The target is an NTF2 domain-containing protein from Dothideomycetidae.

Target sequence: MADHTPASEKPSHVLSDTDRTRISANVAQTFLETYHDALLSNRSTLASFYHPTIPSPTPNRTIPLISYNGTLLHSGEDFQNAYESMPYTYHEVQSMNASIINPCLDPGKSRTKGEAERNCSVAVQVSGFVRLNERKEGEMRGFAESFVLVPSSEEVRGRAGAGRGRDWVAVSQCFRWVV

Starting minibinder sequence: MSDFLKDFLKKNPIAKDQYEVLKKKYGKYMDHPKAQKVLEDHFKKQGNNLTSASLFQLKKMIKKVVKELQ

Here is the predicted structure of the unmutated complex.
């Protein structure tokens, strides 16, 4: 069927509610599964889950904004270095919720459905328990964590290395132990 | 597959997408009666209110069932 909209005036694709649910659920589930796997057994790849460090438009802040139980970290590399020093952890997620935010991140990049699906941010909220020190008999501590995920730039996706080529990276993270 | 599941997946794009993701990941285990029952019970409970949170719970339950079958 012919497109009745002239090419120069073709409207941007708007994600439906169904699309928003599908995309956010799949992006969050994939990110969390691989992220928790890396926390468990591949900590040398943790930095790759984060946007490269850049200045924030807000003075005296950087992207990504990382808060680990009240302590600010300045980069994905700093998070990786800190976590490589930690004892064994195993994350058991009990609940997750995800939603699309900023559904037109770059106004010029939603001309196709595929572009629109990669032109948004995803907010993720998770909670559950972390088993500490020992796989089977370690102390369990409750946690809550949030992320804001954005699509990777072509430069980030094209970097070589184990665990590289991620489609989504964190620009913010807040982790807290639950009392 | 039950008539309920066939009809529900035909009518609900979110459920269909999630089922296809699970089928790709777990293959023949999704055909097992225990996995089919988990799907049916979950979709009957949620109806048209499928959210990212409910889909996460479905994935978690299916993963548990598949591990028990292995």
């Amino acid at each position: 069927m012919a497109d009745h909209t002239p090419a120069s005036e073709k409207p941007s694709h708007v994600l439906s509610d169904t699309d928003r649910t599908r995309i956010s659920a799949n992006v969050a589930q994939t990110f969390l599964e691989t992220y928790h796997d890396a926390l468990l057994s591949n900590r040398s790849t943790l930095a790759s889950f984060y946007h490269p460090t850049i200045p924030s438009p807000t003075p005296n802040r950087t992207i990504p904004l990382i808060s680990y139980n009240g302590t600010l970290l300045h980069s994905g590399e700093d998070f990786q270095n800190a976590y490589e020093s930690m004892p064994y952890t195993y994350h058991e997620v009990q609940s997750m919720n995800a939603s699309i935010i900023n559904p037109c991140l770059d106004p010029g990049k939603s001309r196709t459905k595929g572009e629109a699906e990669r032109n948004c941010s995803v907010a993720v909220q998770v909670s559950g328990f972390v088993r500490l020190n020992e796989r089977k008999e370690g102390e369990m501590r409750g946690f809550a964590e949030s992320f804001v995920l954005v699509p990777s730039s072509e430069e980030v996706r094209g970097r070589a290395g184990a665990g590289r080529g991620r489609d989504w990276v964190a620009v913010s993270q807040c982790f807290r132990w639950v009392v | 597959m039950s008539d309920f599941l066939k009809d529900f997946l035909k009518k609900n794009p979110i459920a269909k997408d999630q089922y296809e993701v699970l089928k790709k990941k777990y293959g023949k285990y999704m055909d097992h009666p225990k996995a089919q029952k988990v799907l049916e019970d979950h979709f009957k409970k949620q109806g048209n209110n499928l959210t990212s949170a409910s889909l996460f719970q479905l994935k978690k339950m299916i993963k548990k069932v598949v591990k028990e079958l292995q």

All structures and binding outcomes here were predicted by computation, and none has been measured.

The first mutant carried K59E in binder helix 4, where K59 formed a salt bridge with target E33. With this mutation, predicted affinity fell sharply. The mutant could not be placed reliably on the target, but the charge reversal probably turned attraction to E33 into repulsion. The starting design was kept.

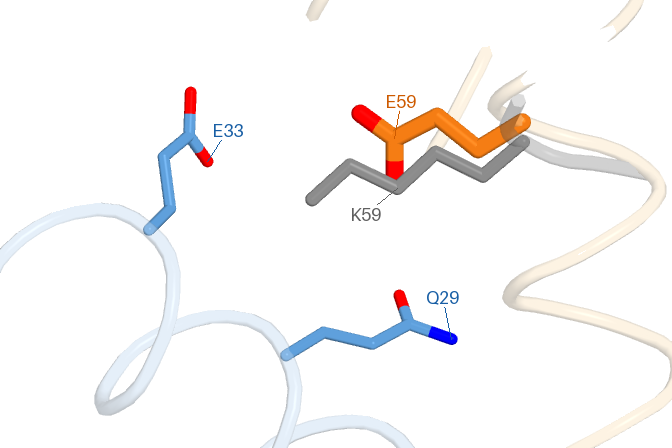
K59E overlaid on the earlier pose, with the old side chain gray, the new one orange, and target Q29 and E33 blue. Here and below, any dashes link polar atoms that lie close in one sampled model; the text goes by what most predictions agree on, which may be fewer bonds.

Consider S52Y, also in helix 4. S52 lay against target A25 and A98 and hydrogen-bonded to N97 and the A98 backbone. Relative to the best design so far, predicted affinity was greatly lowered, and serine stayed. No dependable binding geometry emerged, and the tyrosine ring was probably too large for this spot between a target helix and strand.

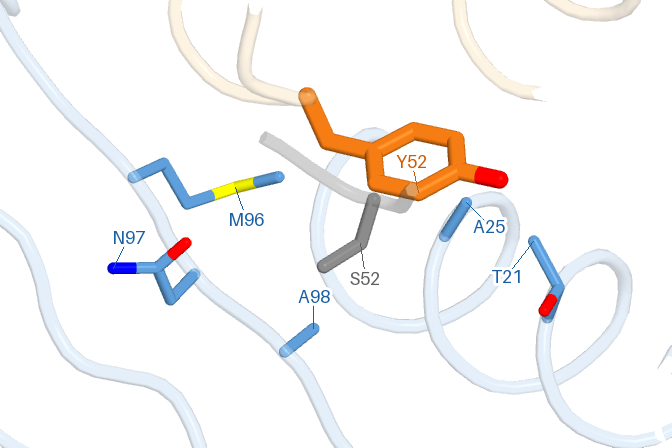
S52Y with target T21, A25, M96, N97 and A98.

Mutant L55F altered a helix 4 leucine that only grazed target T21, A25 and Q29. Computed affinity decreased steeply, and the mutation was dropped. Its contacts were uncertain, but the loss suggested that even a lightly engaged position could lack room for a rigid aromatic ring.

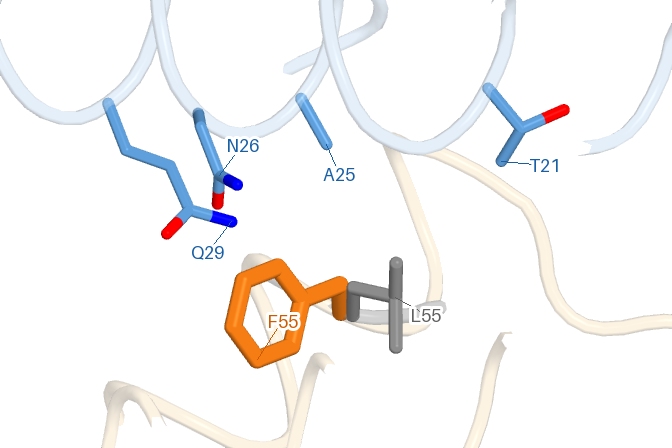
L55F overlaid on the earlier pose, with target T21, A25, N26 and Q29.

L55P replaced the same lightly engaged leucine with proline. For modelled binding, this was highly unfavorable, so leucine remained. The complex could not be modelled with confidence. Proline lacks a backbone amide hydrogen and may have distorted helix 4, which carried several of the binder's contact residues.

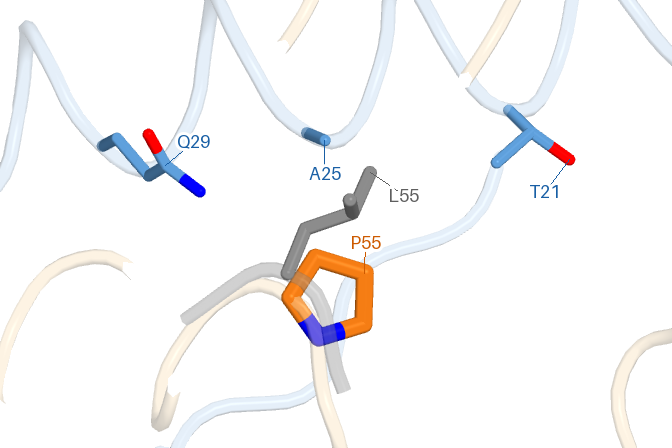
L55P overlaid on the earlier pose, with target T21, A25 and Q29.

K60T shortened a helix 4 lysine that brushed target V93 and Q94. Against the target, this mutant was predicted to perform worse than the best design so far, and it was set aside. T60 made no consistent contact, probably because it was too short to reach the target strand.

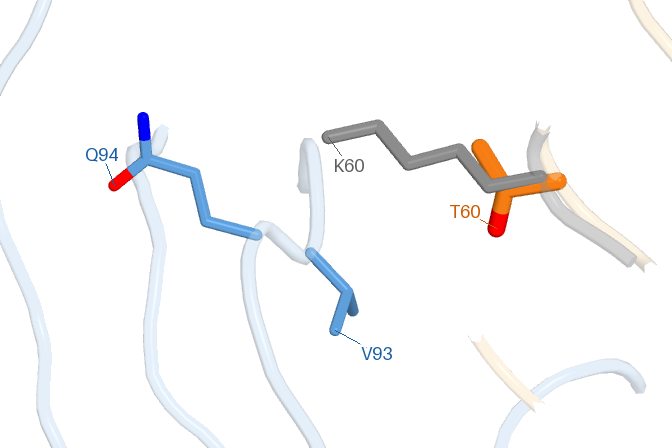
K60T with target V93 and Q94.

Q57M replaced a helix 4 glutamine that hydrogen-bonded to the backbone of target Q94. Following this mutation, the complex showed impaired predicted binding, and glutamine was retained. The mutant's placement was uncertain. Methionine is similar in length but has no side-chain amide, so loss of the hydrogen bond was a plausible cause.

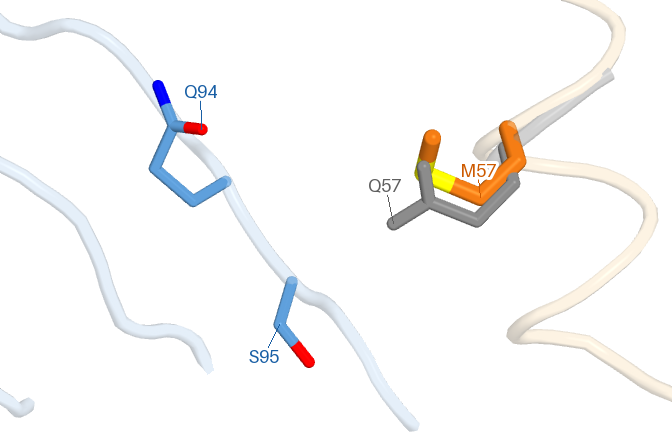
Q57M with target Q94 and S95.

Q57L exchanged that same glutamine, the partner of the target Q94 backbone, for leucine. Expected affinity fell, and Q57 stayed. No trustworthy arrangement was found, but the two nonpolar replacements together suggested that this position needed a polar group to meet the strand's backbone.

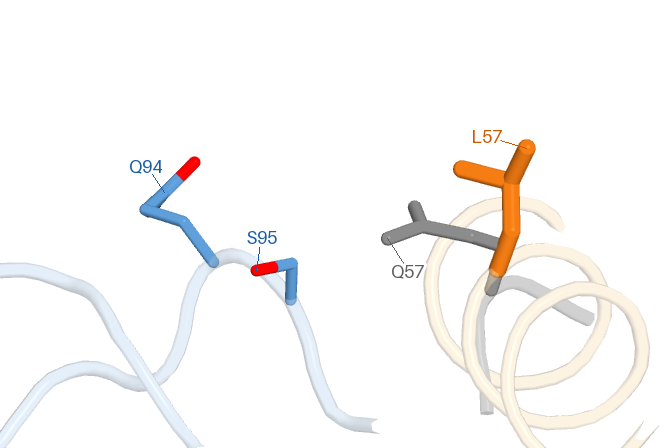
Q57L with target Q94 and S95.

Consider I14M in binder helix 2, where isoleucine rested against target T18 and T21. Predicted affinity was lowered far below that of the best design so far, and the mutation was discarded. New contacts could not be assigned. The compact, branched isoleucine may have fitted this helical surface more snugly than a longer, flexible methionine could.

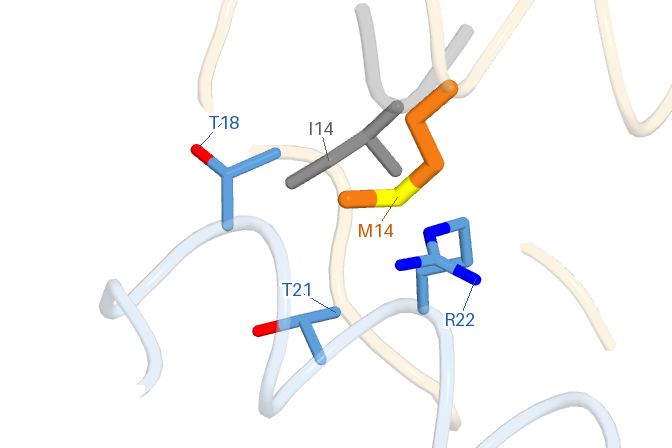
I14M with target T18, T21 and R22.

Mutant D17T changed a helix 2 aspartate that lay against target R22 and hydrogen-bonded to N26. Computed affinity decreased greatly, so aspartate was kept. The binding geometry was unresolved. Threonine removed a negative charge beside the target arginine and probably could not reproduce the bond to N26.

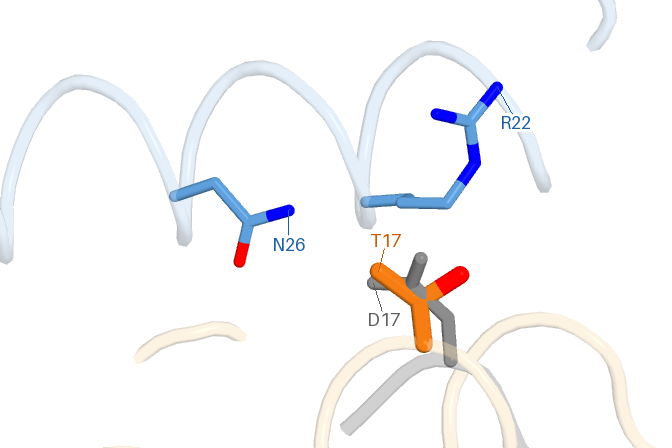
D17T with target R22 and N26.

D17L put leucine in place of the same aspartate beside target R22 and N26. The predicted effect was strongly unfavorable, and D17 again remained. This mutant also lacked a reliable placement. Since leucine roughly resembles aspartate in shape, the position likely depended on charge and hydrogen bonding more than on filling space.

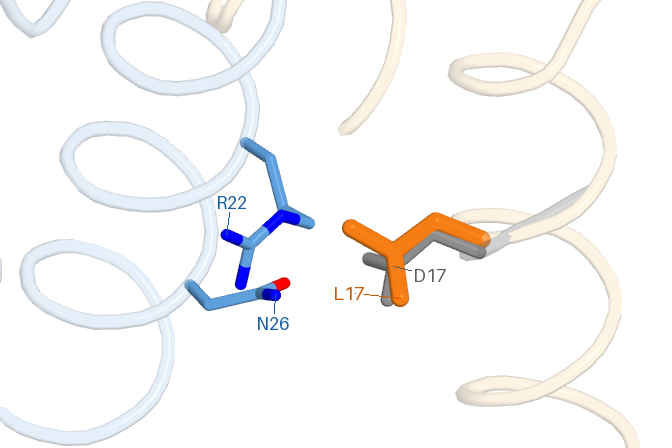
D17L overlaid on the earlier pose, with target R22 and N26.

S52T added a methyl group to the helix 4 serine that touched target A25 and A98 and bonded to N97 and the A98 backbone. This mutant was predicted to bind better and became the best design so far. T52 kept the packing and the backbone hydrogen bond, although the bond to N97 was lost. The methyl group may have improved the fit or steadied the hydroxyl without approaching the bulk of tyrosine.

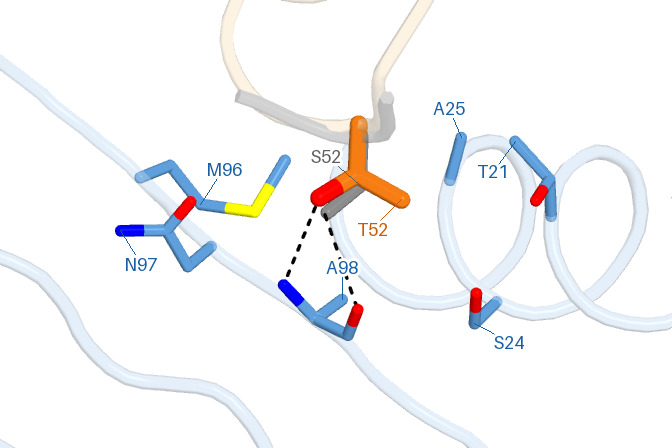
S52T with target T21, S24, A25, M96, N97 and A98.

On this new background, A53S changed a helix 4 alanine in slight contact with target M96 and N97. Following the mutation, the complex showed improved predicted binding, and S53 was carried forward with T52. Serine touched the same two residues just as lightly, so the contacts did not explain the gain.

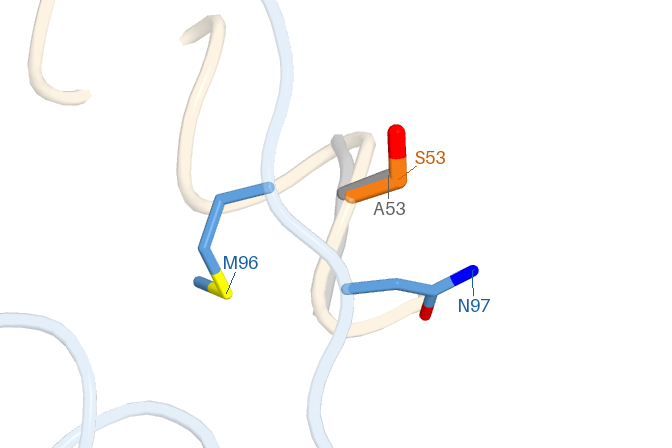
A53S with target M96 and N97.

F56T removed a helix 4 aromatic ring that lay across target V93, S95 and M96. Expected affinity fell sharply, and phenylalanine was retained. The mutant's position on the target was uncertain. A small, polar threonine probably could not cover the stretch of strand that the ring had buried.

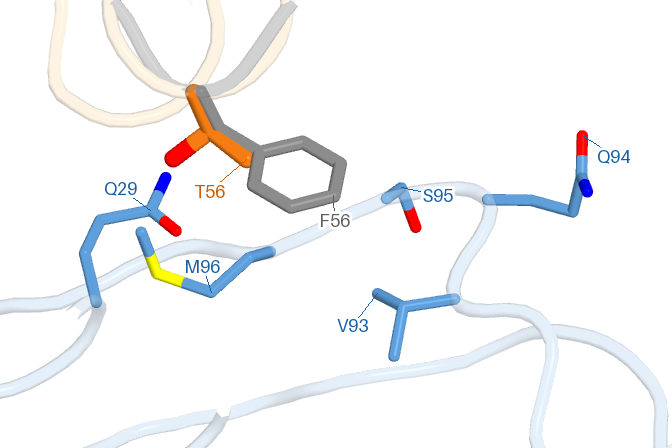
F56T overlaid on the earlier pose, with target Q29, V93, Q94, S95 and M96.

Consider K59R in helix 4. In the best design so far, K59 rested against target Q29 rather than forming its original salt bridge with E33. Predicted affinity was raised, and the mutation joined S52T and A53S. R59 kept the contact with Q29 and added a hydrogen bond to it. Its guanidinium group likely helped by offering that bond while preserving positive charge near target E33.

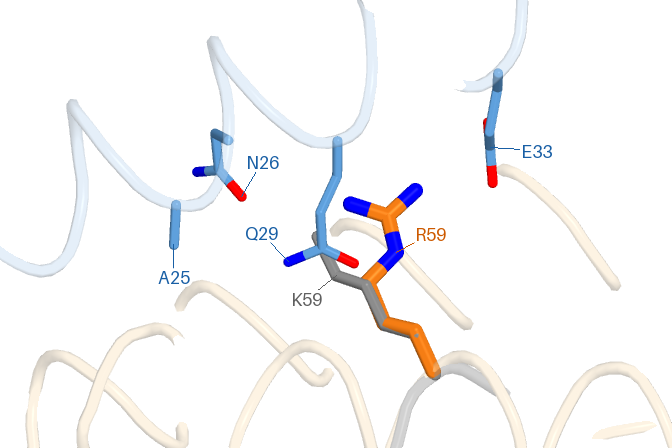
K59R with target A25, N26, Q29 and E33.

Mutant N49K changed a binder loop residue that had no persistent contact with the target. Computed affinity roughly matched that of the best design so far, and the mutation was not adopted. K49 did not engage the target either, which probably explained why the added charge mattered little.

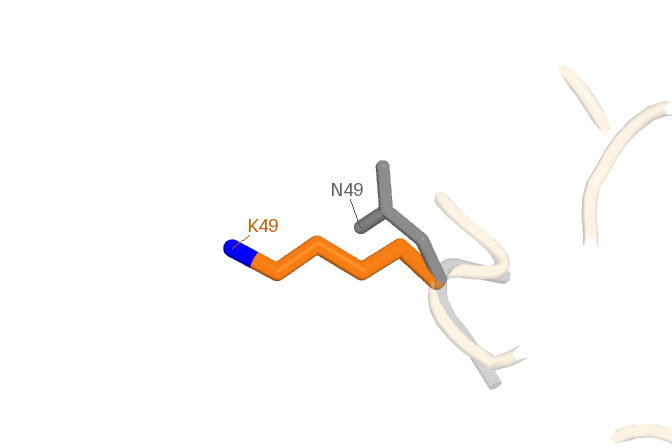
N49K, with no target residue close enough to be drawn.

T52G removed the helix 4 side chain that now nestled against target T21, A25 and A98, at a position that hydrogen-bonded to the A98 backbone. For modelled binding, this was highly unfavorable, and threonine stayed. No reliable complex emerged. Glycine presumably gave up both the packing and the hydroxyl's bond, and it may also have loosened the helix.

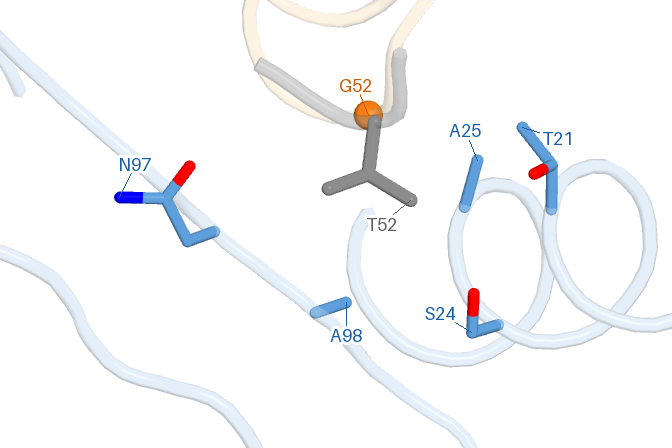
T52G with target T21, S24, A25, N97 and A98.

R59M replaced the helix 4 arginine that both touched and hydrogen-bonded to target Q29. Against the target, this mutant was predicted to perform worse than the best design so far, so arginine was kept. M59 still lay against Q29 but made no hydrogen bond. Packing alone apparently could not substitute for a positively charged hydrogen-bond donor.

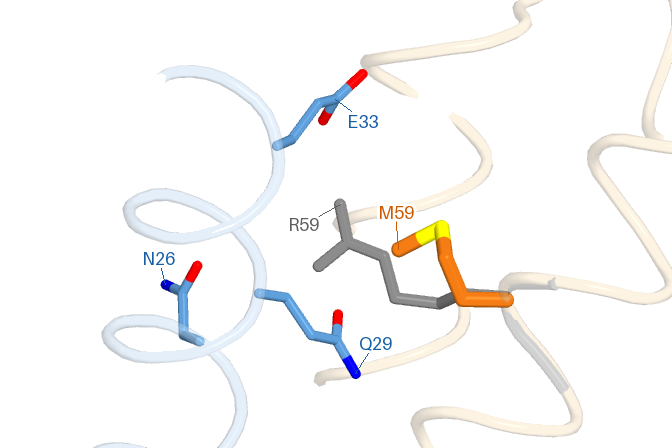
R59M with target N26, Q29 and E33.

The best design overall combined S52T, A53S and K59R. Its interface was modelled with confidence, and it was predicted to bind far better than the starting design.

Final sequence: MSDFLKDFLKKNPIAKDQYEVLKKKYGKYMDHPKAQKVLEDHFKKQGNNLTTSSLFQLRKMIKKVVKELQ

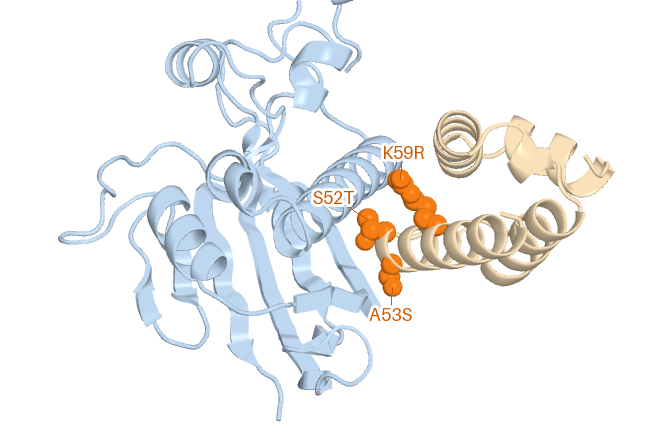
The whole final complex, with the target pale blue, the binder pale orange, and the side chains changed by S52T, A53S and K59R as orange spheres.

Taken together, the predictions favored a binder that met the target's helical surface with helix 2 and spanned that surface and the neighboring strand with helix 4. On binder helix 2, they favored a branched hydrophobic I14 against target T18 and T21, and an acidic D17 beside target R22 and N26. Binder K25 formed a salt bridge with target E33 in both the starting and final designs, although it was never varied.

On helix 4, position 52 was best served by a small hydroxyl-bearing residue bonded to the target A98 backbone, with threonine ahead of serine. The predictions also favored aromatic F56 across target V93, S95 and M96, the amide of Q57 at the target Q94 backbone, and arginine at 59 for a hydrogen bond to target Q29. The long K60 reached the backbone of target V93 in the final model. Serine at 53 and leucine at 55 were preferred despite their light contacts.

The predictions argued against aromatic bulk at binder positions 52 and 55, glycine at 52, proline at 55, methionine at 14, and shortening 56 or 60 to threonine. They also disfavored removing the carboxylate at 17, putting nonpolar residues at 57 or 59, and placing a negative charge at 59.